# Nanobody substitutions against plant small nuclear ribonucleoprotein G

The target was small nuclear ribonucleoprotein G from Mesangiospermae.

Target sequence: MSRSGQPPDLKKYMDKKLQIKLNANRMVVGTLRGFDQFMNLVVDNTVEVNGDEKTDIGMVVLRGNSVVTVEALEPVNRAQ

Starting nanobody sequence: QVQLVESGGGLVQPGGSLRLSCAASGSSFRFDEMGWYRQAPGEQRESVASMTSGGSTNYADSVKGRFTISRDNAKNTVALQMNSLKPEDTAVYYCHAETEYRGFFTMYWGQGTQVTVSS

Structure prediction before any mutation:
């Protein structure tokens, strides 16, 4: 049985509010609406955080090669 | 803040070997899974090898028999021994880890280290 190299599994993060750290210490907070096999992410209701500055940037596509950390801000299976 | 830092990438001839290392800084907790992904330009990011904290391993079929993953749980490090390298192994290799705490999942990625296999 083949275990082909699979893309990262982001299904459990769908429709969750996420904090996403990007390269160069950039950070966004928003809701995951989509992803692809290249780890590109579609994020909505997105706020970009740069030090003390917060900017609403709406719906954006984040390039997979820029993503450093994906932290779920909501539990996946149940509230704690 | 947790940060994954890769080392050991570089340029190597076909048939050669490289050893990648990844260390987690900023935390001493044990990750539920650590491993390696790779991505070449225009290609999907694909799993190469992974290991759970309990020692279970998985490998992509394209690397079985050539690559060996290992972990040091006490140091929160993961390594990938890559032997018999081929041009198709050329990619950026990303250290990857994931943790879960009470349903809260966090996925971590290193910045990547370039591996180039070329004559």

All structures and binding outcomes here are computational predictions, and none comes from an experiment.

## Tyr108Phe

Tyr108Phe was predicted to leave the parent, the best design so far, as the better binder. The nanobody's Tyr108 (numbered sequentially along the chain) lay in CDR3 against target Thr69. Phenylalanine lacks only the hydroxyl, yet the variant could not be placed confidently on the target. That hydroxyl had no identified partner, so the contacts did not explain the loss.

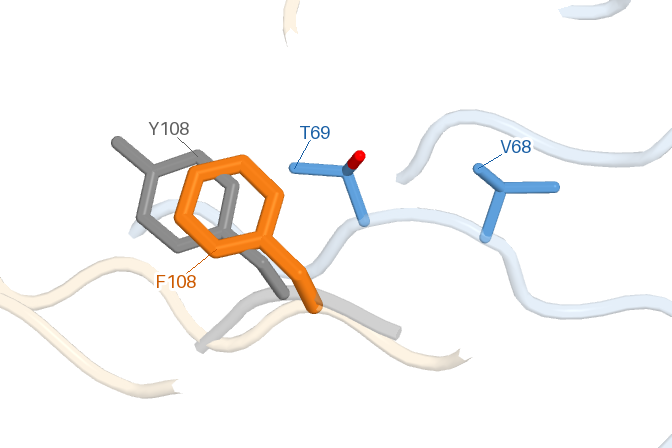
Tyr108Phe near target Val68 and Thr69, with the old side chain gray, the new one orange and target residues blue. Only one of the repeated predictions is pictured each time, with dashes for its possible hydrogen bonds; the text follows the consensus of the predictions, so the two can differ.

## Thr106Phe

Put simply, Thr106Phe made the modelled binding much weaker. Thr106 in CDR3 had rested against target Glu71, and the variant had no reliable pose. A bulky, nonpolar ring may be a poor neighbour for that acidic side chain.

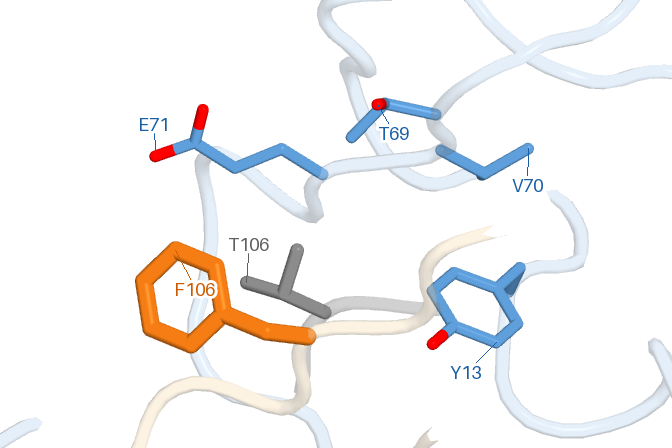
Thr106Phe overlaid on the parent's pose, with target Tyr13, Thr69, Val70 and Glu71.

## Phe104Leu/Thr106Leu

With Phe104Leu/Thr106Leu applied, predicted binding fell sharply. In the parent's CDR3, Phe104 had covered target Leu73, Glu74 and Pro75, while Thr106 met Glu71. The variant's placement was uncertain, and this pair alone could not show which leucine was responsible.

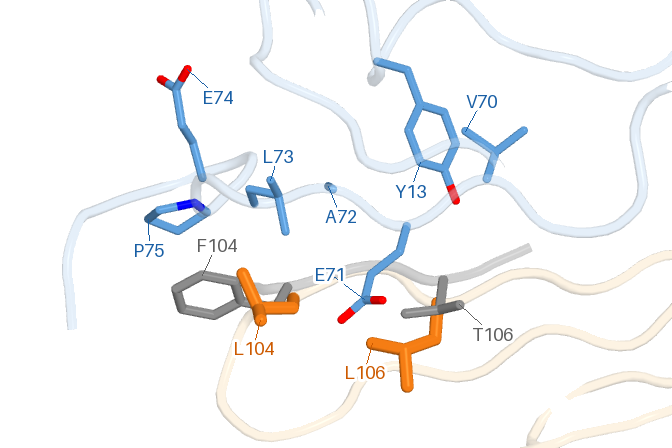
Phe104Leu/Thr106Leu overlaid on the parent's pose, with target Tyr13 and Val70 through Pro75.

## Tyr59His/Arg102Pro

Against Tyr59His/Arg102Pro, the parent remained by far the better predicted binder. Tyr59 in CDR2 had no lasting target contact, and Arg102 in CDR3 only grazed target Pro75. No dependable pose emerged. Proline restricts the backbone and might have distorted CDR3, but neither substitution was tested alone.

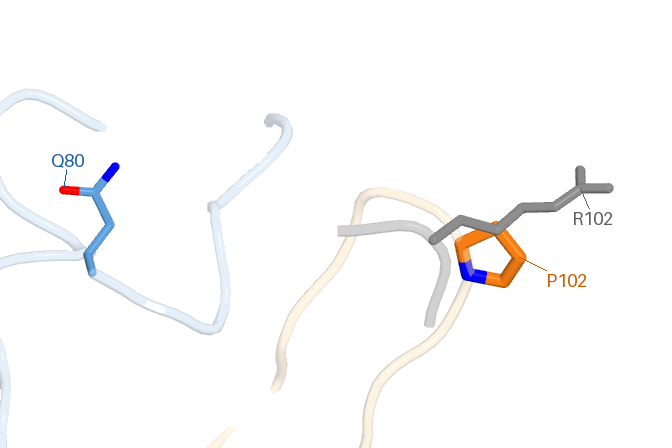
Arg102Pro beside target Gln80.

## Phe104Leu

Phe104Leu alone left the nanobody predicted to stick about as tightly as before, and it was not kept. Leucine lost the contact with target Leu73 but still lay against Glu74 and Pro75, so an aromatic ring seemed dispensable here. This pointed to Thr106Leu as the likely problem in the earlier pair.

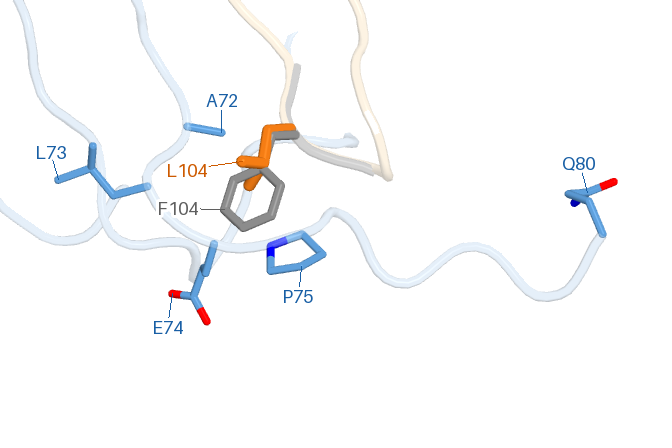
Phe104Leu with target Ala72 through Pro75 and Gln80.

## Gly103Ser/Thr106Val

With Gly103Ser/Thr106Val in place, expected binding was greatly reduced, and the pose became uncertain. Gly103 in CDR3 had formed a backbone hydrogen bond with target Val76. Serine allows fewer backbone conformations, while valine keeps threonine's shape but removes its hydroxyl beside target Glu71. Either could have hurt, although every variant with a nonpolar residue at 106 fared badly.

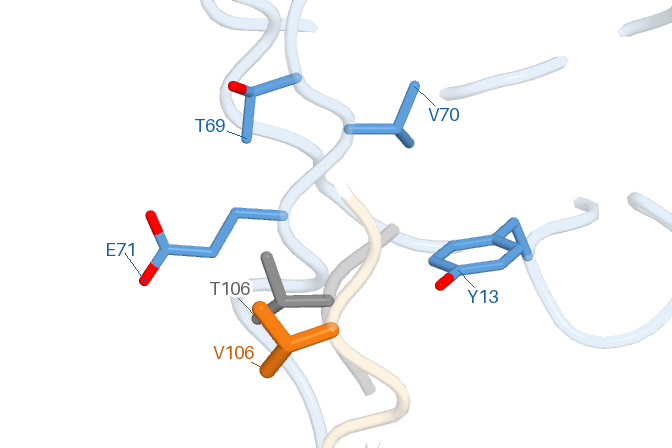
Thr106Val overlaid on the parent's pose, with target Tyr13, Thr69, Val70 and Glu71.

## Tyr59Gln/Phe105Trp

Tyr59Gln/Phe105Trp was predicted to fall far short of the parent. Phe105 in CDR3 had nestled against target Lys12, Tyr13 and Val76, its backbone hydrogen-bonded to Ala72. The variant gave no trustworthy pose. Tryptophan may have been too large, though the change at Tyr59, away from the contacts, could also have contributed.

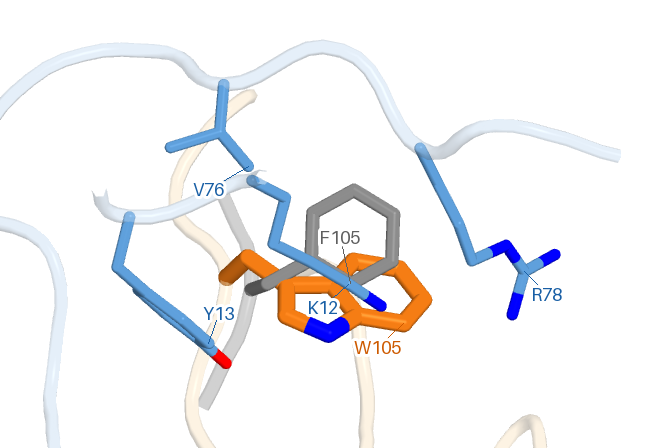
Phe105Trp among target Lys12, Tyr13, Val76 and Arg78.

## Ser28Asn/Tyr101Glu

In short, Ser28Asn/Tyr101Glu made the nanobody stick much more tightly in the prediction, and this variant became the parent. Neither position 28 in CDR1 nor position 101 in CDR3 touched the target consistently, before or after. Altered loop shape or overall charge might have helped, but the contacts offered no explanation, and neither substitution could be credited alone.

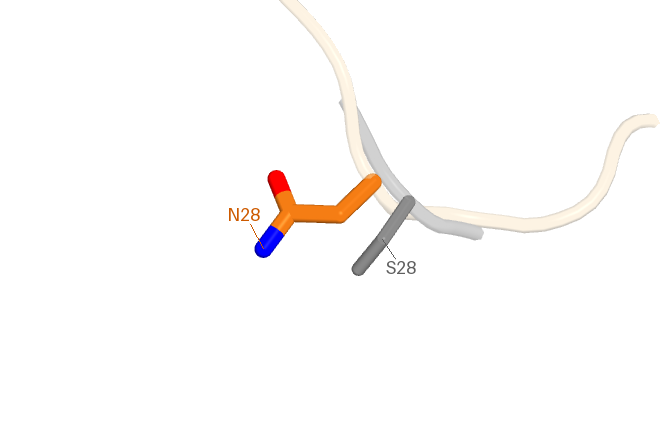
Ser28Asn, with no target residue close enough to be drawn.

## Gly103Met

Once Gly103Met was applied, computed binding dropped steeply. Methionine kept the backbone hydrogen bond to target Val76 and added a contact with Pro75, but the nanobody's framework Trp109 lost its packing against target Val68. A side chain at 103 may have shifted CDR3, so that a local gain came at a cost elsewhere.

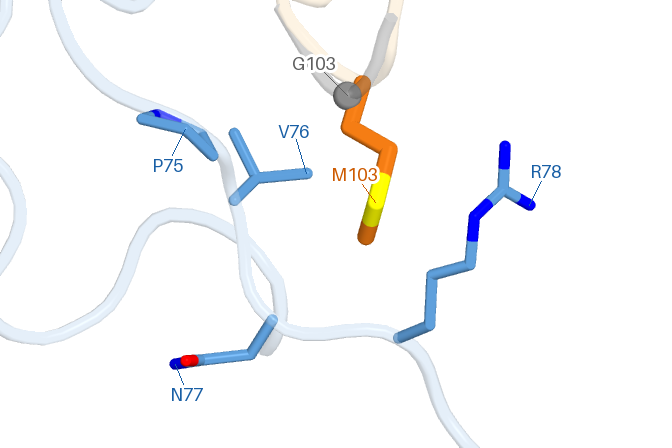
Gly103Met beside target Pro75, Val76, Asn77 and Arg78.

## Glu98Tyr/Phe104Tyr

The parent was predicted to outperform Glu98Tyr/Phe104Tyr by a wide margin. Glu98 in CDR3 had made a salt bridge with target Lys12 and a hydrogen bond to Tyr13, while Phe104 lay over target Leu73 to Pro75. The variant could not be positioned reliably. Losing the acid was a plausible cause, but the added hydroxyl at 104 was not ruled out.

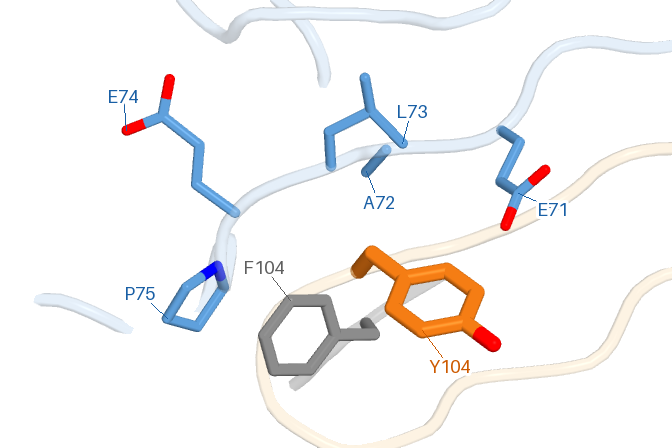
Phe104Tyr overlaid on the parent's pose, with target Glu71 through Pro75.

## Glu98Lys/Arg102Gly

Simply put, Glu98Lys/Arg102Gly greatly loosened the predicted binding, leaving no convincing pose. Lysine put a positive charge where the nanobody had paired with target Lys12, which would invite repulsion. Glycine removed a side chain that only brushed target Pro75, and it may also have made CDR3 more flexible.

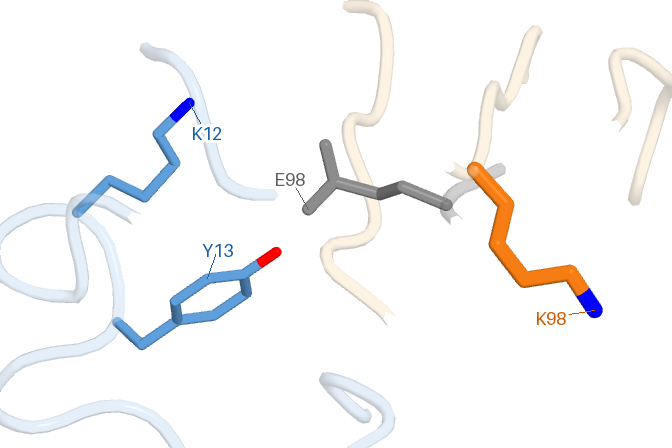
Glu98Lys near target Lys12 and Tyr13.

## Met107Arg

With Met107Arg introduced, modelled binding was severely reduced. Met107 in CDR3 had packed against target Leu10 and Tyr13 and shared a backbone hydrogen bond with Val70. The arginine variant found no secure placement, probably because a long, charged side chain suited this hydrophobic patch poorly.

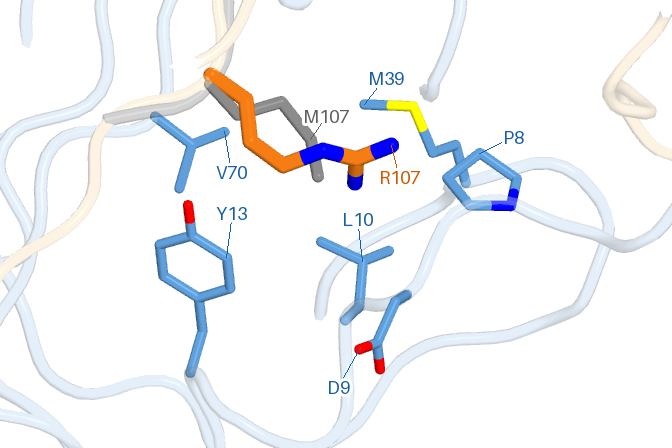
Met107Arg overlaid on the parent's pose, with target Pro8, Asp9, Leu10, Tyr13, Met39 and Val70.

## Phe104Tyr/Met107Gln

Phe104Tyr/Met107Gln left the parent far ahead as a predicted binder. Tyr104 retained all of phenylalanine's contacts. Gln107 kept the contact with target Tyr13 and the backbone bond to Val70, but traded packing on Leu10 for a hydrogen bond to the Asp9 backbone. The nanobody's Glu98 also lost its hydrogen bond to Tyr13. Together with the arginine result, this suggested that 107 needed a nonpolar residue, although glutamine was not tested alone.

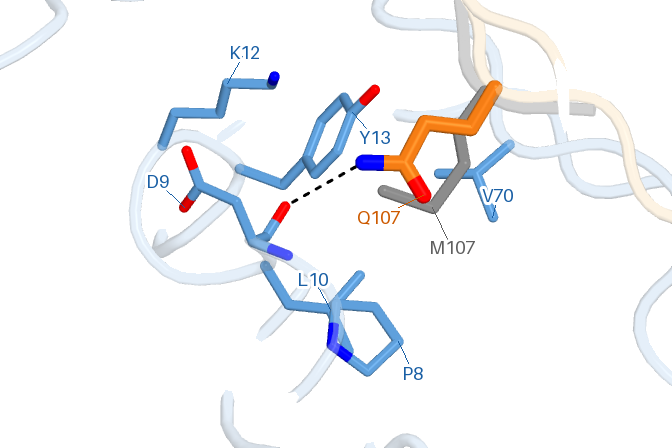
Met107Gln with target Pro8, Asp9, Leu10, Lys12, Tyr13 and Val70.

## Glu98Lys

By itself, Glu98Lys made the nanobody stick far less tightly in the model, and the pose was again uncertain. The charge reversal therefore did not need Arg102Gly to do harm. Both lysine and tyrosine at 98 removed the acidic partner of target Lys12, suggesting that this salt bridge helped anchor CDR3.

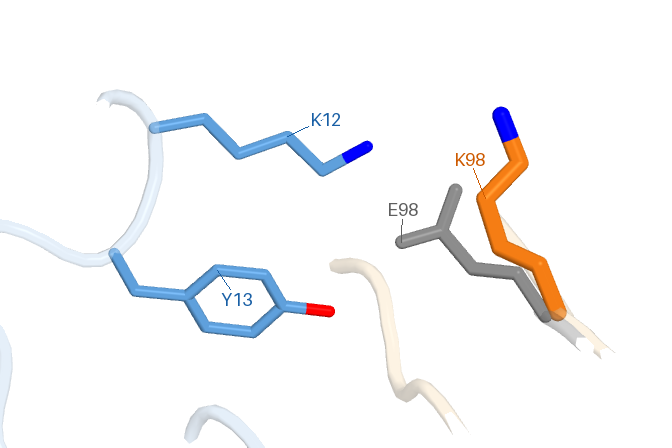
Glu98Lys overlaid on the parent's pose, with target Lys12 and Tyr13.

## Phe105Asp

With Phe105Asp applied, predicted binding was enhanced, and the variant became the parent. Aspartate preserved the packing against target Lys12, Tyr13 and Val76 and the backbone bond to Ala72, while adding salt bridges to Lys12 and Arg78. The nanobody's Glu98 gave up its hydrogen bond to Tyr13. Pairing with two basic residues apparently outweighed the loss of that bond and of the aromatic ring.

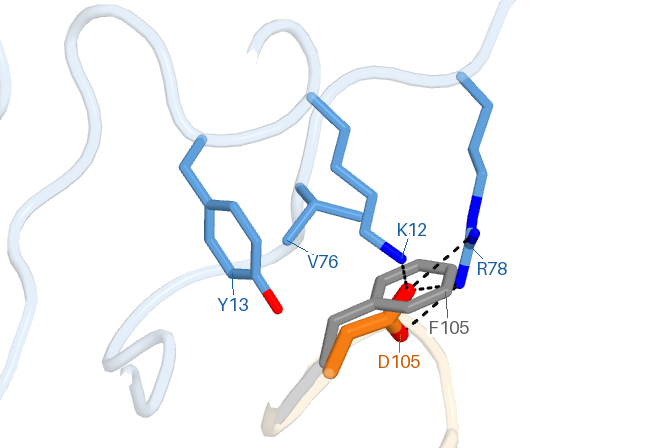
Phe105Asp among target Lys12, Tyr13, Val76 and Arg78.

## Asp105Tyr

Faced with Asp105Tyr, the parent stayed the better predicted binder. Tyrosine kept the packing and the backbone bond, and it both leaned on and hydrogen-bonded to target Arg78. The nanobody's Glu98 also regained its bond to target Tyr13. However, both salt bridges from 105 disappeared, suggesting that charge mattered more here than extra neutral contacts.

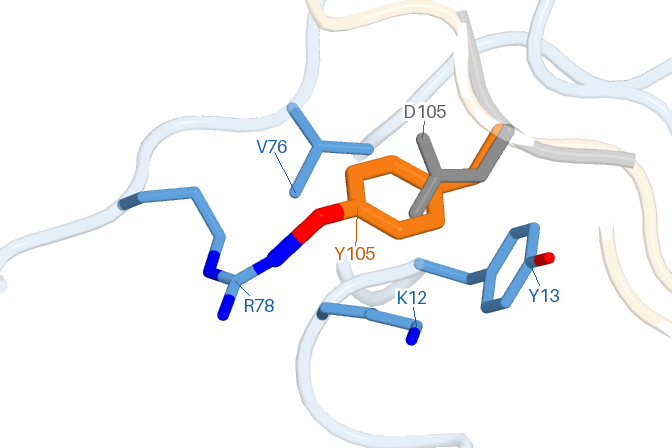
Asp105Tyr among target Lys12, Tyr13, Val76 and Arg78.

## The resulting design

The best design carried Ser28Asn/Tyr101Glu/Phe105Asp. It was predicted to bind far better than the starting nanobody, and its interface was modelled with confidence.

Final nanobody sequence: QVQLVESGGGLVQPGGSLRLSCAASGSNFRFDEMGWYRQAPGEQRESVASMTSGGSTNYADSVKGRFTISRDNAKNTVALQMNSLKPEDTAVYYCHAETEERGFDTMYWGQGTQVTVSS

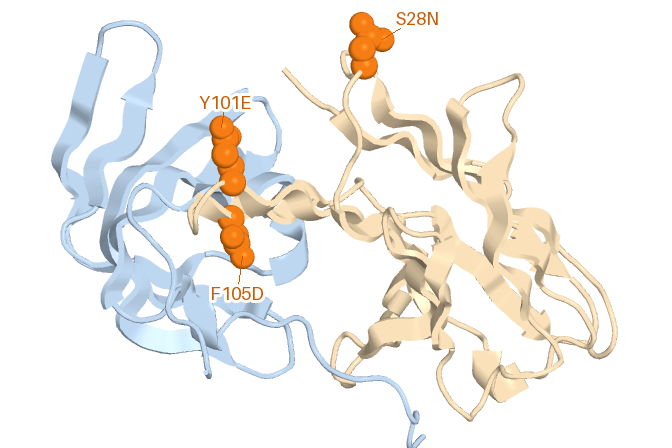
The whole final complex, with the target pale blue, the nanobody pale orange and side chains that differ from the start as orange spheres.

## What the predictions favored for this target

The predictions favored a CDR3 running along target residues 68 to 76, held by backbone hydrogen bonds from nanobody positions 103, 105, 107 and 109. Its side chains did best when they matched the local chemistry: acids at 98 and 105 for target Lys12, with Asp105 also reaching Arg78, and hydrophobic Met107 against Leu10 and Tyr13. Gly103, Thr106 and Tyr108 were best left alone, while 104 accepted leucine as well as phenylalanine. Asn28 and Glu101 were favored as a pair, without steady target contacts.

The framework supplied the rest of the modelled interface, though its contacts were never tested by substitution. Nanobody Tyr37, Arg45 and Trp109 gathered around target Pro8, and Gln44 and Arg45 met target Gln37. Nanobody Glu46, Ser47 and residues 60 to 62 held target Ser4 to Gln6, while Gln111 hydrogen-bonded to target Asn23.

The predictions argued against a positive charge at 98, a bulky residue at 103, nonpolar replacements at 106, and charged or polar residues at 107. Added contacts alone did not ensure better predicted binding, and the clearest local gain came from placing an acid beside the target's two basic side chains.